The target is the Mcm6 C-terminal winged-helix domain-containing protein from Babesia, possibly just one domain of it.

Target sequence: MSNLQSPSNLYVEFGAYVHFAYYIGVYLIQRCPNEACNENQLVNWYLERYRGLLSQTDASLSKLQLLYGKLINNLLRDECLTVFEETSEGRIVKKHPSFFVWAWRSQAKSHEYNVLHL

Starting binder: SKQEALDELLKLMDKALVELIEGAAAIANGDTSPIDPDSVVGKWFLRLADVEQSDDSDEVKQKKIQEVNKQYAKDMKKLFDEKLEELMNQ

Predicted starting complex, target first:
Amino acid sequence: MSNLQSPSNLYVEFGAYVHFAYYIGVYLIQRCPNEACNENQLVNWYLERYRGLLSQTDASLSKLQLLYGKLINNLLRDECLTVFEETSEGRIVKKHPSFFVWAWRSQAKSHEYNVLHL
Amino acid sequence: SKQEALDELLKLMDKALVELIEGAAAIANGDTSPIDPDSVVGKWFLRLADVEQSDDSDEVKQKKIQEVNKQYAKDMKKLFDEKLEELMNQ
């Protein structure tokens, strides 16, 4: 193994988490009626814009969909998003009232992020 | 306008993702020279590298990494808040 499989690779996943949070905040304001949107639309919109760049990481689209889908749960926990409605096709989420002010919680390590390889 | 400010923030997000991918590659290659020391993303990578290279115990390193990640989240928030305010005042 010539590349670094160190904790620093895991920290790239936290960087991606922060990036995803701010991106979907902008998308909710810019593109979603009443600033509410199905959680899968948020993930698909992010990957539609960035899959060209993310393909450089050897991650498949399916893996990226799973990774970023799980990040929605972290955004709810960290009070960046709130659930507006639950449906059979997923949760309808909207930004937390303080989304762009402060809603972050530190994720210094998380085994949930270890599937993203940049 | 508000829409124009949001478009500019998206361009900033595009740049930040490039920095994340390139910084991860630099760290994997053991060479931090390509990392921009003045950007929020670049500072985050360099601070992580400093912690990893230190003589601290694994327990102390993990605490320091938590603080580095917390600072990164604060820096990104500040960057976006300041940029949004700047664009809305143009």

Every structure here, and every gain, loss or tie in binding, is computed rather than measured.

## Design 1: Q3N and N69L

Problem: What happens when the binder takes Q3N in helix 1 and N69L in helix 3?

Solution: Predicted affinity decreases, so the start remains the baseline. Binder Asn3 trades packing against target Gln30 for a backbone hydrogen bond, while Leu69 keeps target Phe14 and adds Leu10 and Tyr11. The binder shifts, however, losing contacts with target Gly15, His19 and Leu54, which may outweigh the gains.

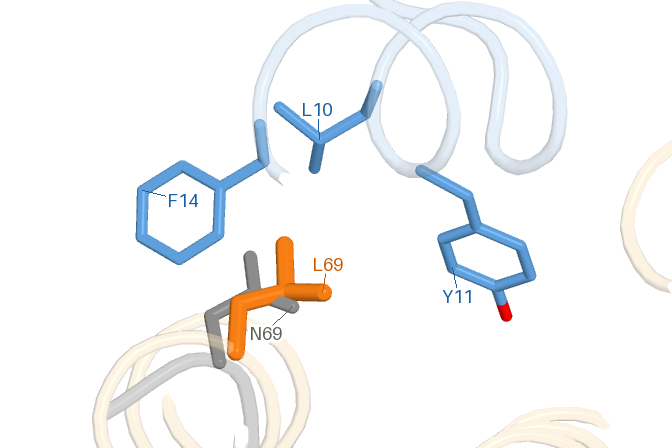
N69L beside target Leu10, Tyr11 and Phe14 (blue), with the old side chain (gray) overlaid on the pose of the new (orange). Only one of the repeated predictions is pictured each time, with dashes for its possible hydrogen bonds; the description keeps to bonds found in a majority of the models.

## Design 2: L17F and K77Y

Problem: How do two new aromatics, L17F in helix 1 and K77Y in helix 3, fare?

Solution: This design is predicted to bind more tightly and becomes the baseline. Like the leucine, binder Phe17 lies against target His19, Tyr50, Leu53 and Leu54. Binder Lys77 touched target Val101 and Trp102; in a shifted pose, the tyrosine meets target Val18, Tyr22, Phe99 and Val115 and hydrogen-bonds to that Val18's backbone. Rings plausibly suit these largely hydrophobic patches, though neither substitution can be credited alone.

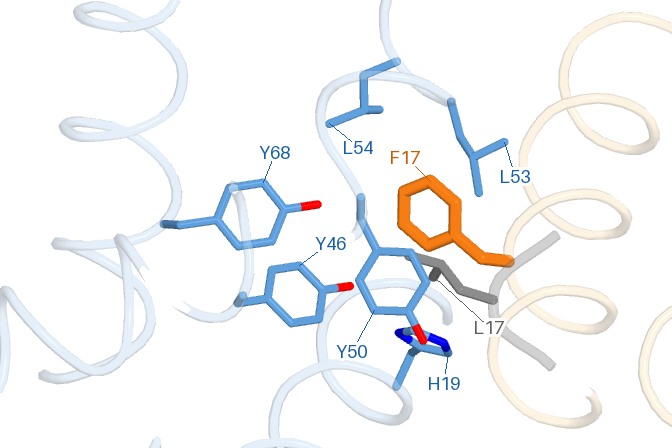
L17F among target His19, Tyr50, Leu53 and Leu54.

## Design 3: A16H and Y72I

Problem: What do A16H in helix 1 and Y72I in helix 3 do?

Solution: They are expected to hurt badly and are dropped. Binder Ala16 grazed target His19, and Tyr72 rested on target Phe14 and Val18; now the binder cannot be placed reliably. Crowding by histidine or loss of the tyrosine ring could be responsible.

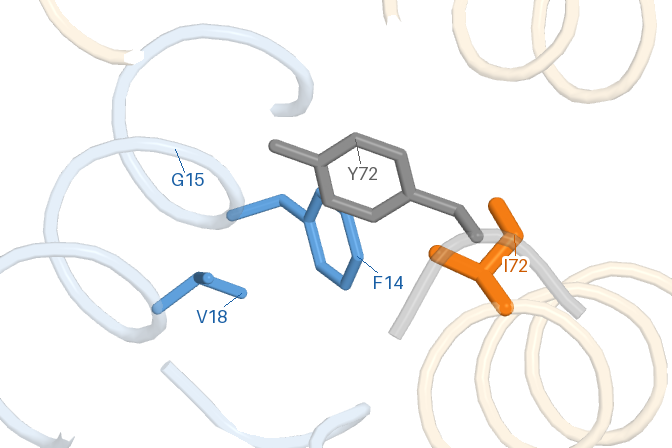
Y72I beside target Phe14, Gly15 and Val18.

## Design 4: A49Y

Problem: Does A49Y in helix 2 change binding?

Solution: Predicted affinity holds steady, and so does the baseline. Binder Ala49 had no lasting contact, and the tyrosine only brushes target Tyr11. Binder Leu48 and Glu52 gain contacts with that same residue, to no evident benefit.

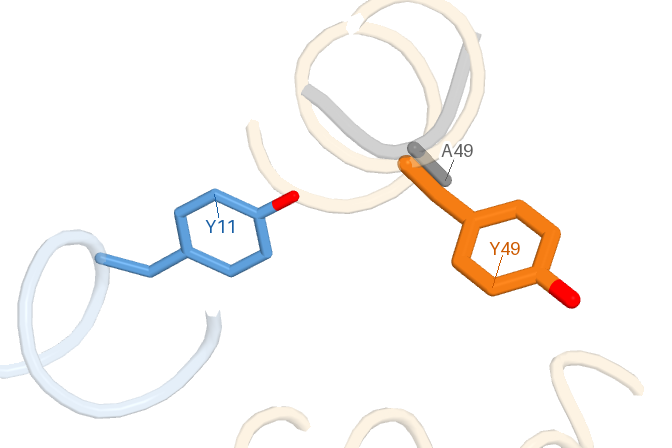
A49Y near target Tyr11, with the old binder overlaid on the new pose.

## Design 5: D14P and L48V

Problem: What follows from D14P in helix 1 and L48V in helix 2?

Solution: By the model, this design is far less likely to bind, and it is set aside. Binder Asp14 formed a salt bridge with target Arg49 and a hydrogen bond with Tyr50, while binder Leu48 touched target Tyr11. No dependable pose remains. Proline removes the charge and can disrupt a helix, making it the likelier culprit, though it is not tested alone.

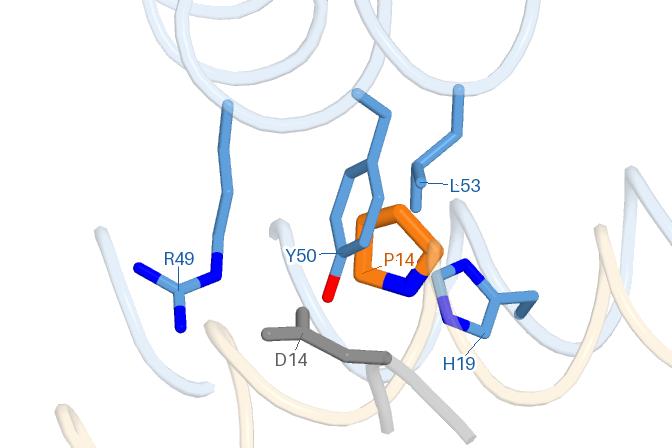
D14P overlaid on the earlier pose, near target Arg49 and Tyr50.

## Design 6: D14E and K70G

Problem: What about D14E, paired with K70G in helix 3?

Solution: The pair is predicted to weaken binding and is not kept. Binder Glu14 still touches target Tyr50 but loses the hydrogen bond to it and the salt bridge to Arg49, suggesting that reach matters as well as charge. Binder position 70 has no stable contact either way, though glycine might loosen its helix.

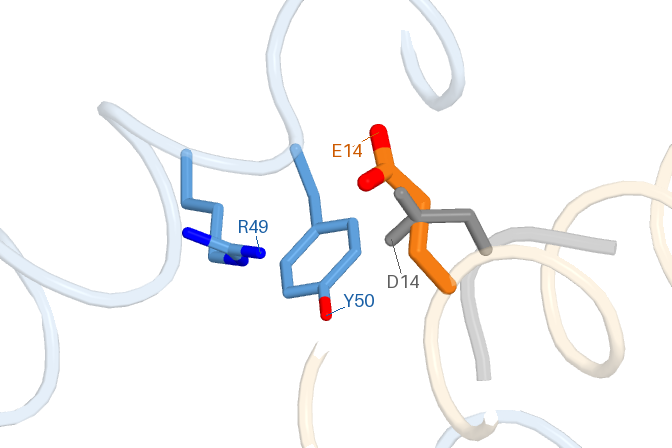
D14E beside target Arg49 and Tyr50.

## Design 7: N69T

Problem: How does N69T alone compare with the baseline?

Solution: It is predicted to bind more weakly, so binder Asn69 stays. Both side chains touch target Phe14. Binder Tyr77 loses its hydrogen bond to target Val18, but the contacts offer no clear explanation.

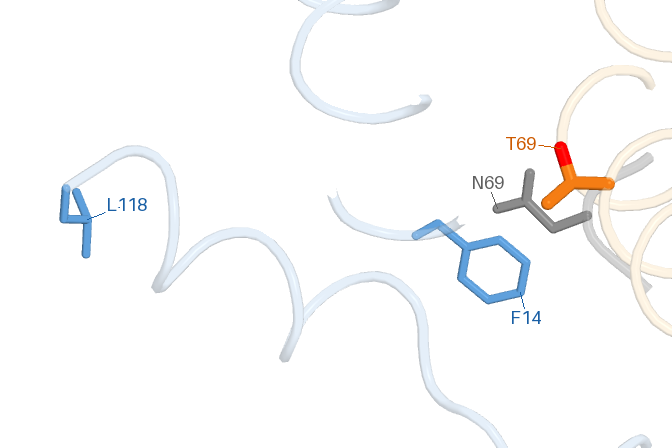
N69T beside target Phe14 and Leu118.

## Design 8: L48F and E52D

Problem: Do L48F and E52D, both in helix 2, make a difference?

Solution: Predicted binding is essentially unchanged, and the baseline stands. Binder Phe48 keeps target Tyr11 and adds Leu10, while the shorter acid skims target Pro7 instead of Tyr11. Extra packing here seems to count for little.

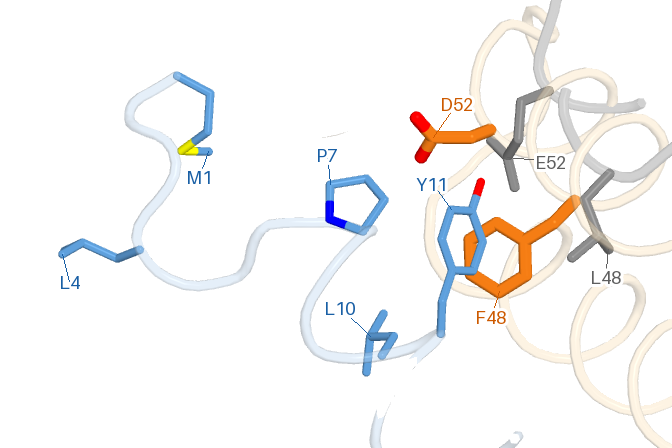
L48F and E52D near target Pro7, Leu10 and Tyr11.

## Design 9: W44Y

Problem: What does a smaller aromatic in helix 2, W44Y, do?

Solution: The model calls it a tie, so binder Trp44 stays. The tryptophan sat against target Tyr11 and Gly15, which the tyrosine only grazes. The shifted binder picks up contacts with target Leu10, Ala16 and Trp104, perhaps compensating.

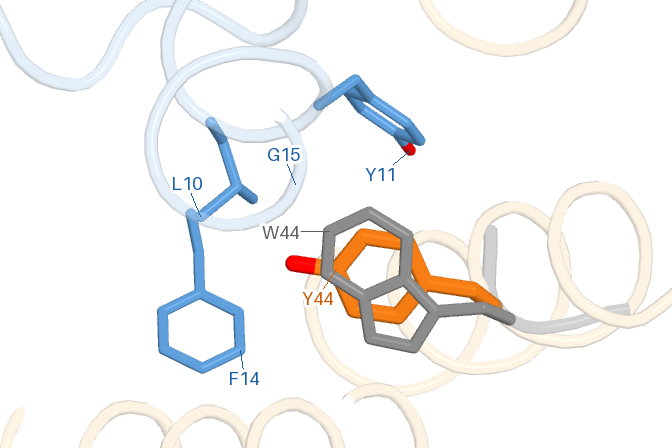
W44Y beside target Leu10, Tyr11, Phe14 and Gly15.

## Design 10: E8R and M13K

Problem: How does helix 1 respond to two positive residues, E8R and M13K?

Solution: Predicted affinity decreases sharply, and both are discarded. Binder Glu8 had no regular partner, but Met13 nestled among target His19, Tyr22 and Tyr23. The variant finds no convincing pose, possibly because burying lysine's charge among those rings is costly.

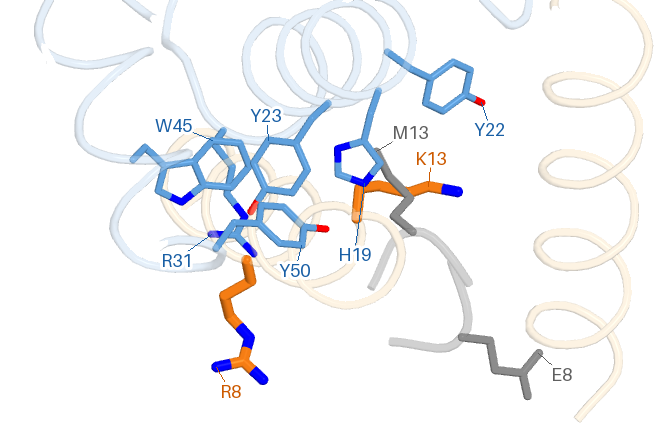
M13K and E8R overlaid on the earlier pose, with target His19, Tyr22, Tyr23 and Arg31.

## Design 11: Y77F

Problem: Does removing a hydroxyl with Y77F matter?

Solution: The expected effect is neutral, and binder Tyr77 is retained. Phenylalanine cannot hydrogen-bond to target Val18 but still contacts it, along with target Tyr22 and Phe99, and adds Ala21 and Trp102. The hydroxyl appears dispensable.

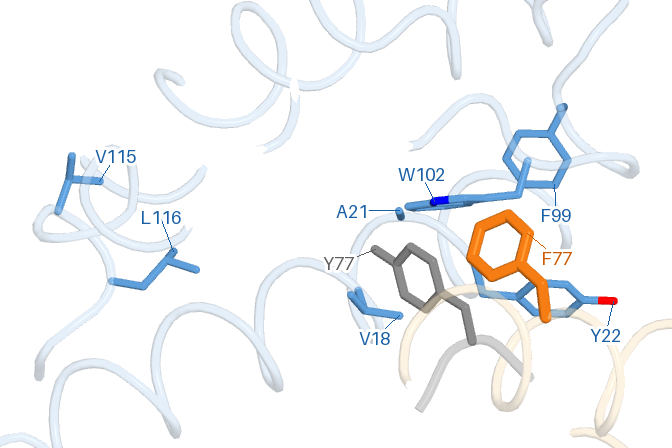
Y77F among target Val18, Ala21, Tyr22, Phe99 and Trp102.

## Design 12: D81G

Problem: What happens when D81G removes a side chain from helix 3?

Solution: Predicted affinity increases, making this the new baseline. Binder Asp81 hydrogen-bonded to target Tyr22 and touched Trp102, whereas glycine just brushes target Tyr22 and Phe100. The pose moves: binder Tyr77 leaves target Val18 and Tyr22, binder Leu6 gains target Val26 and Ile29, and binder Asp7 hydrogen-bonds to target Gln30. Removing the aspartate may let helix 1 settle more closely.

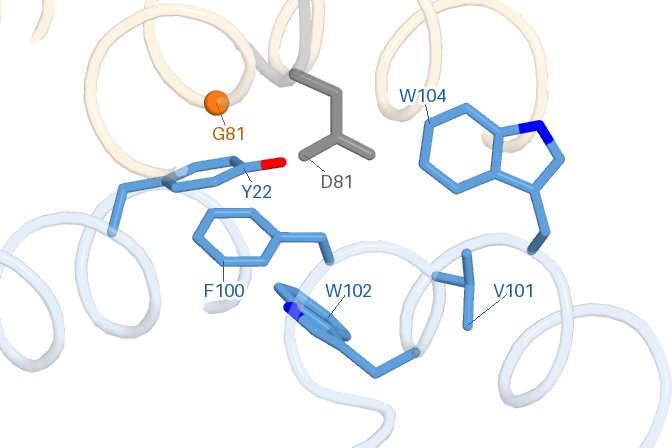
D81G near target Tyr22, Phe100 and Trp102.

## Design 13: M76I and M88L

Problem: How do the branched residues of M76I and M88L fare in helix 3?

Solution: They are expected to hurt, so both methionines stay. Binder position 76 keeps target Val18 but swaps His19 for Tyr22. Binder position 88 keeps target Ile29, Lys95 and Phe100 but loses Gly25. Helix 1 contacts also rearrange. Flexible methionine may fit better at one or both sites.

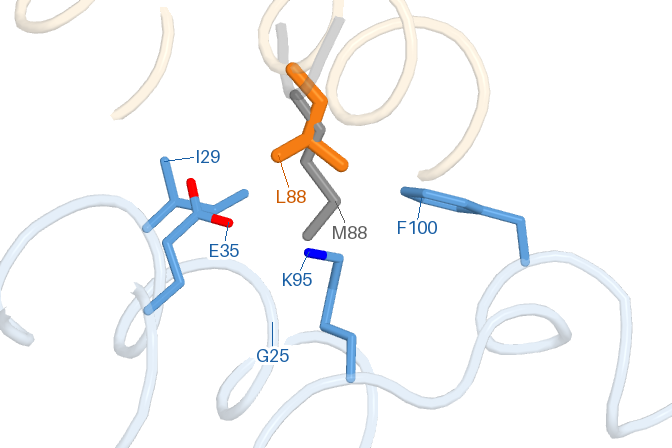
M88L among target Gly25, Ile29, Lys95 and Phe100.

## Design 14: E52Y

Problem: What does E52Y, a ring in place of an acid, do?

Solution: Predicted affinity stays level, leaving the baseline alone. Binder Tyr52 keeps the glutamate's contact with target Pro7 and adds Leu4, probably too near the interface's edge to matter.

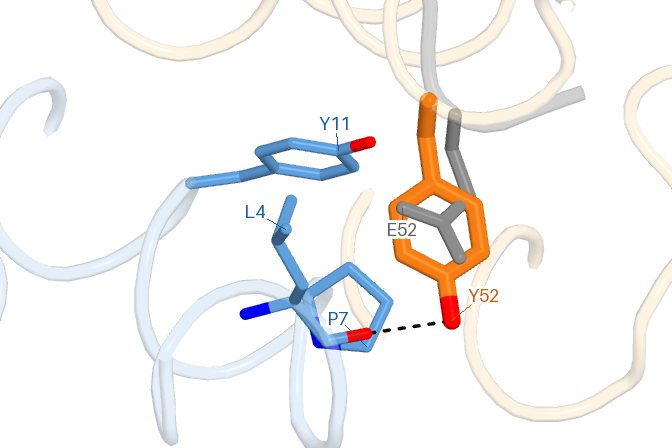
E52Y near target Leu4, Pro7 and Tyr11.

## Design 15: F17I and F80W

Problem: What if F17I shrinks one hydrophobic residue while F80W enlarges another in helix 3?

Solution: Modelled binding is about the same, and neither is adopted. Binder Ile17 keeps target His19, Tyr50 and Leu54 but loses Tyr46 and Leu53. Binder Trp80 keeps target Tyr22 and adds His19. Each substitution may be tolerated, or they may cancel out.

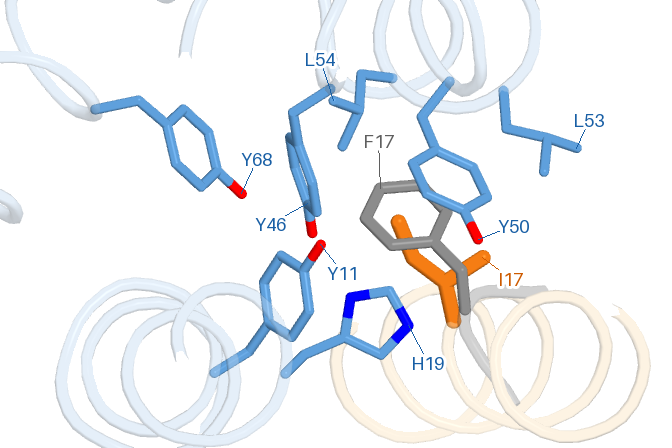
F17I among target His19, Tyr46, Tyr50, Leu53 and Leu54.

## Design 16: V18W and L48K

Problem: How does V18W in helix 1 combine with L48K?

Solution: No real change in binding is predicted, so the baseline holds. Binder Trp18 touches target Leu53, as the valine did. Binder Lys48 gives up packing against target Tyr11 for a salt bridge with Glu13, possibly an even trade.

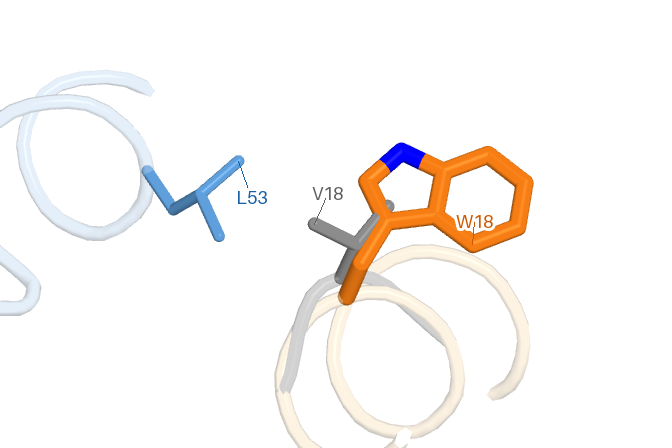
V18W beside target Leu53.

## Design 17: Q3K and L48I

Problem: What is the effect of Q3K with L48I?

Solution: They are expected neither to help nor to hurt, and are not carried forward. Binder Gln3 grazed target Gln30, and binder Leu48 leaned on target Tyr11. Neither replacement holds a contact, suggesting that those interactions contribute little.

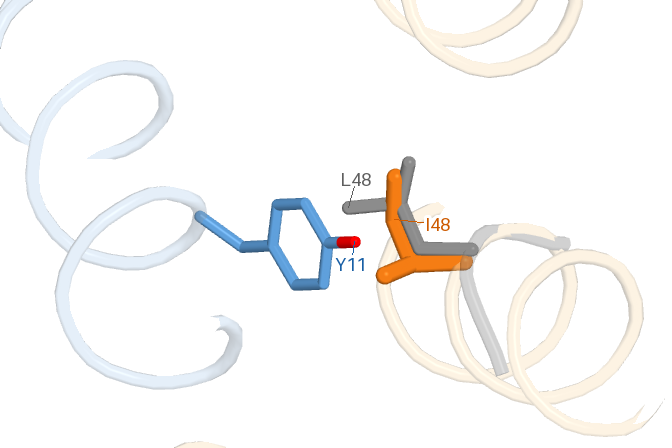
L48I near target Tyr11.

## Design 18: M13W

Problem: How does M13W sit among the target's aromatic residues?

Solution: It is predicted to weaken binding greatly, so binder Met13 stays. Tryptophan keeps the contacts with target His19, Tyr22 and Tyr23 and even adds a hydrogen bond to the His19 backbone. But binder Leu6 and Leu9 lose target Val26, and Leu6 also loses target Gln30. The bulky ring may pry the start of helix 1 away.

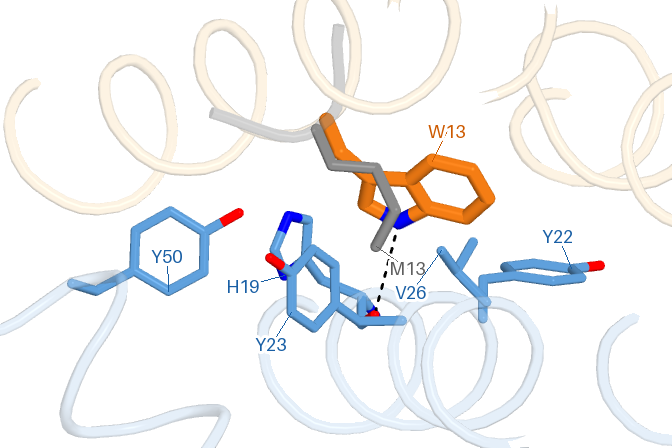
M13W among target His19, Tyr22, Tyr23 and Val26.

## What the predictions favor

The best overall is design 12, which carries L17F, K77Y and D81G and is predicted to bind far more tightly than the start.

Final binder: SKQEALDELLKLMDKAFVELIEGAAAIANGDTSPIDPDSVVGKWFLRLADVEQSDDSDEVKQKKIQEVNKQYAKDMYKLFGEKLEELMNQ

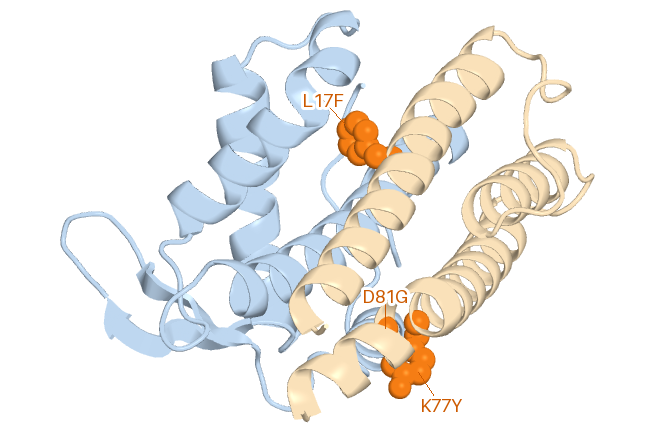
The final complex, with the target pale blue, the binder pale orange and the changed side chains as orange spheres.

The predictions favor a largely hydrophobic face on binder helices 1 and 3. Its clearest requirement is at position 13, where slim, flexible methionine fits against target His19, Tyr22 and Tyr23. Binder Asp14 supplies a short acid for target Arg49 and Tyr50, and position 17 suits a hydrophobic residue beside target Tyr50 and Leu54. In helix 3, the model prefers asparagine at 69 and glycine over aspartate at 81, and accepts tyrosine or phenylalanine at 77. Binder Tyr72, Met76 and Met88 look worth keeping, although the evidence for them, as for Asp14, comes from paired substitutions.

Binder positions 44, 48, 49 and 52 in helix 2 tolerate change but show no predicted gain. The main things to avoid appear to be bulk or charge at 13, proline or a longer acid at 14, and new local contacts that come at the cost of packing along helix 1.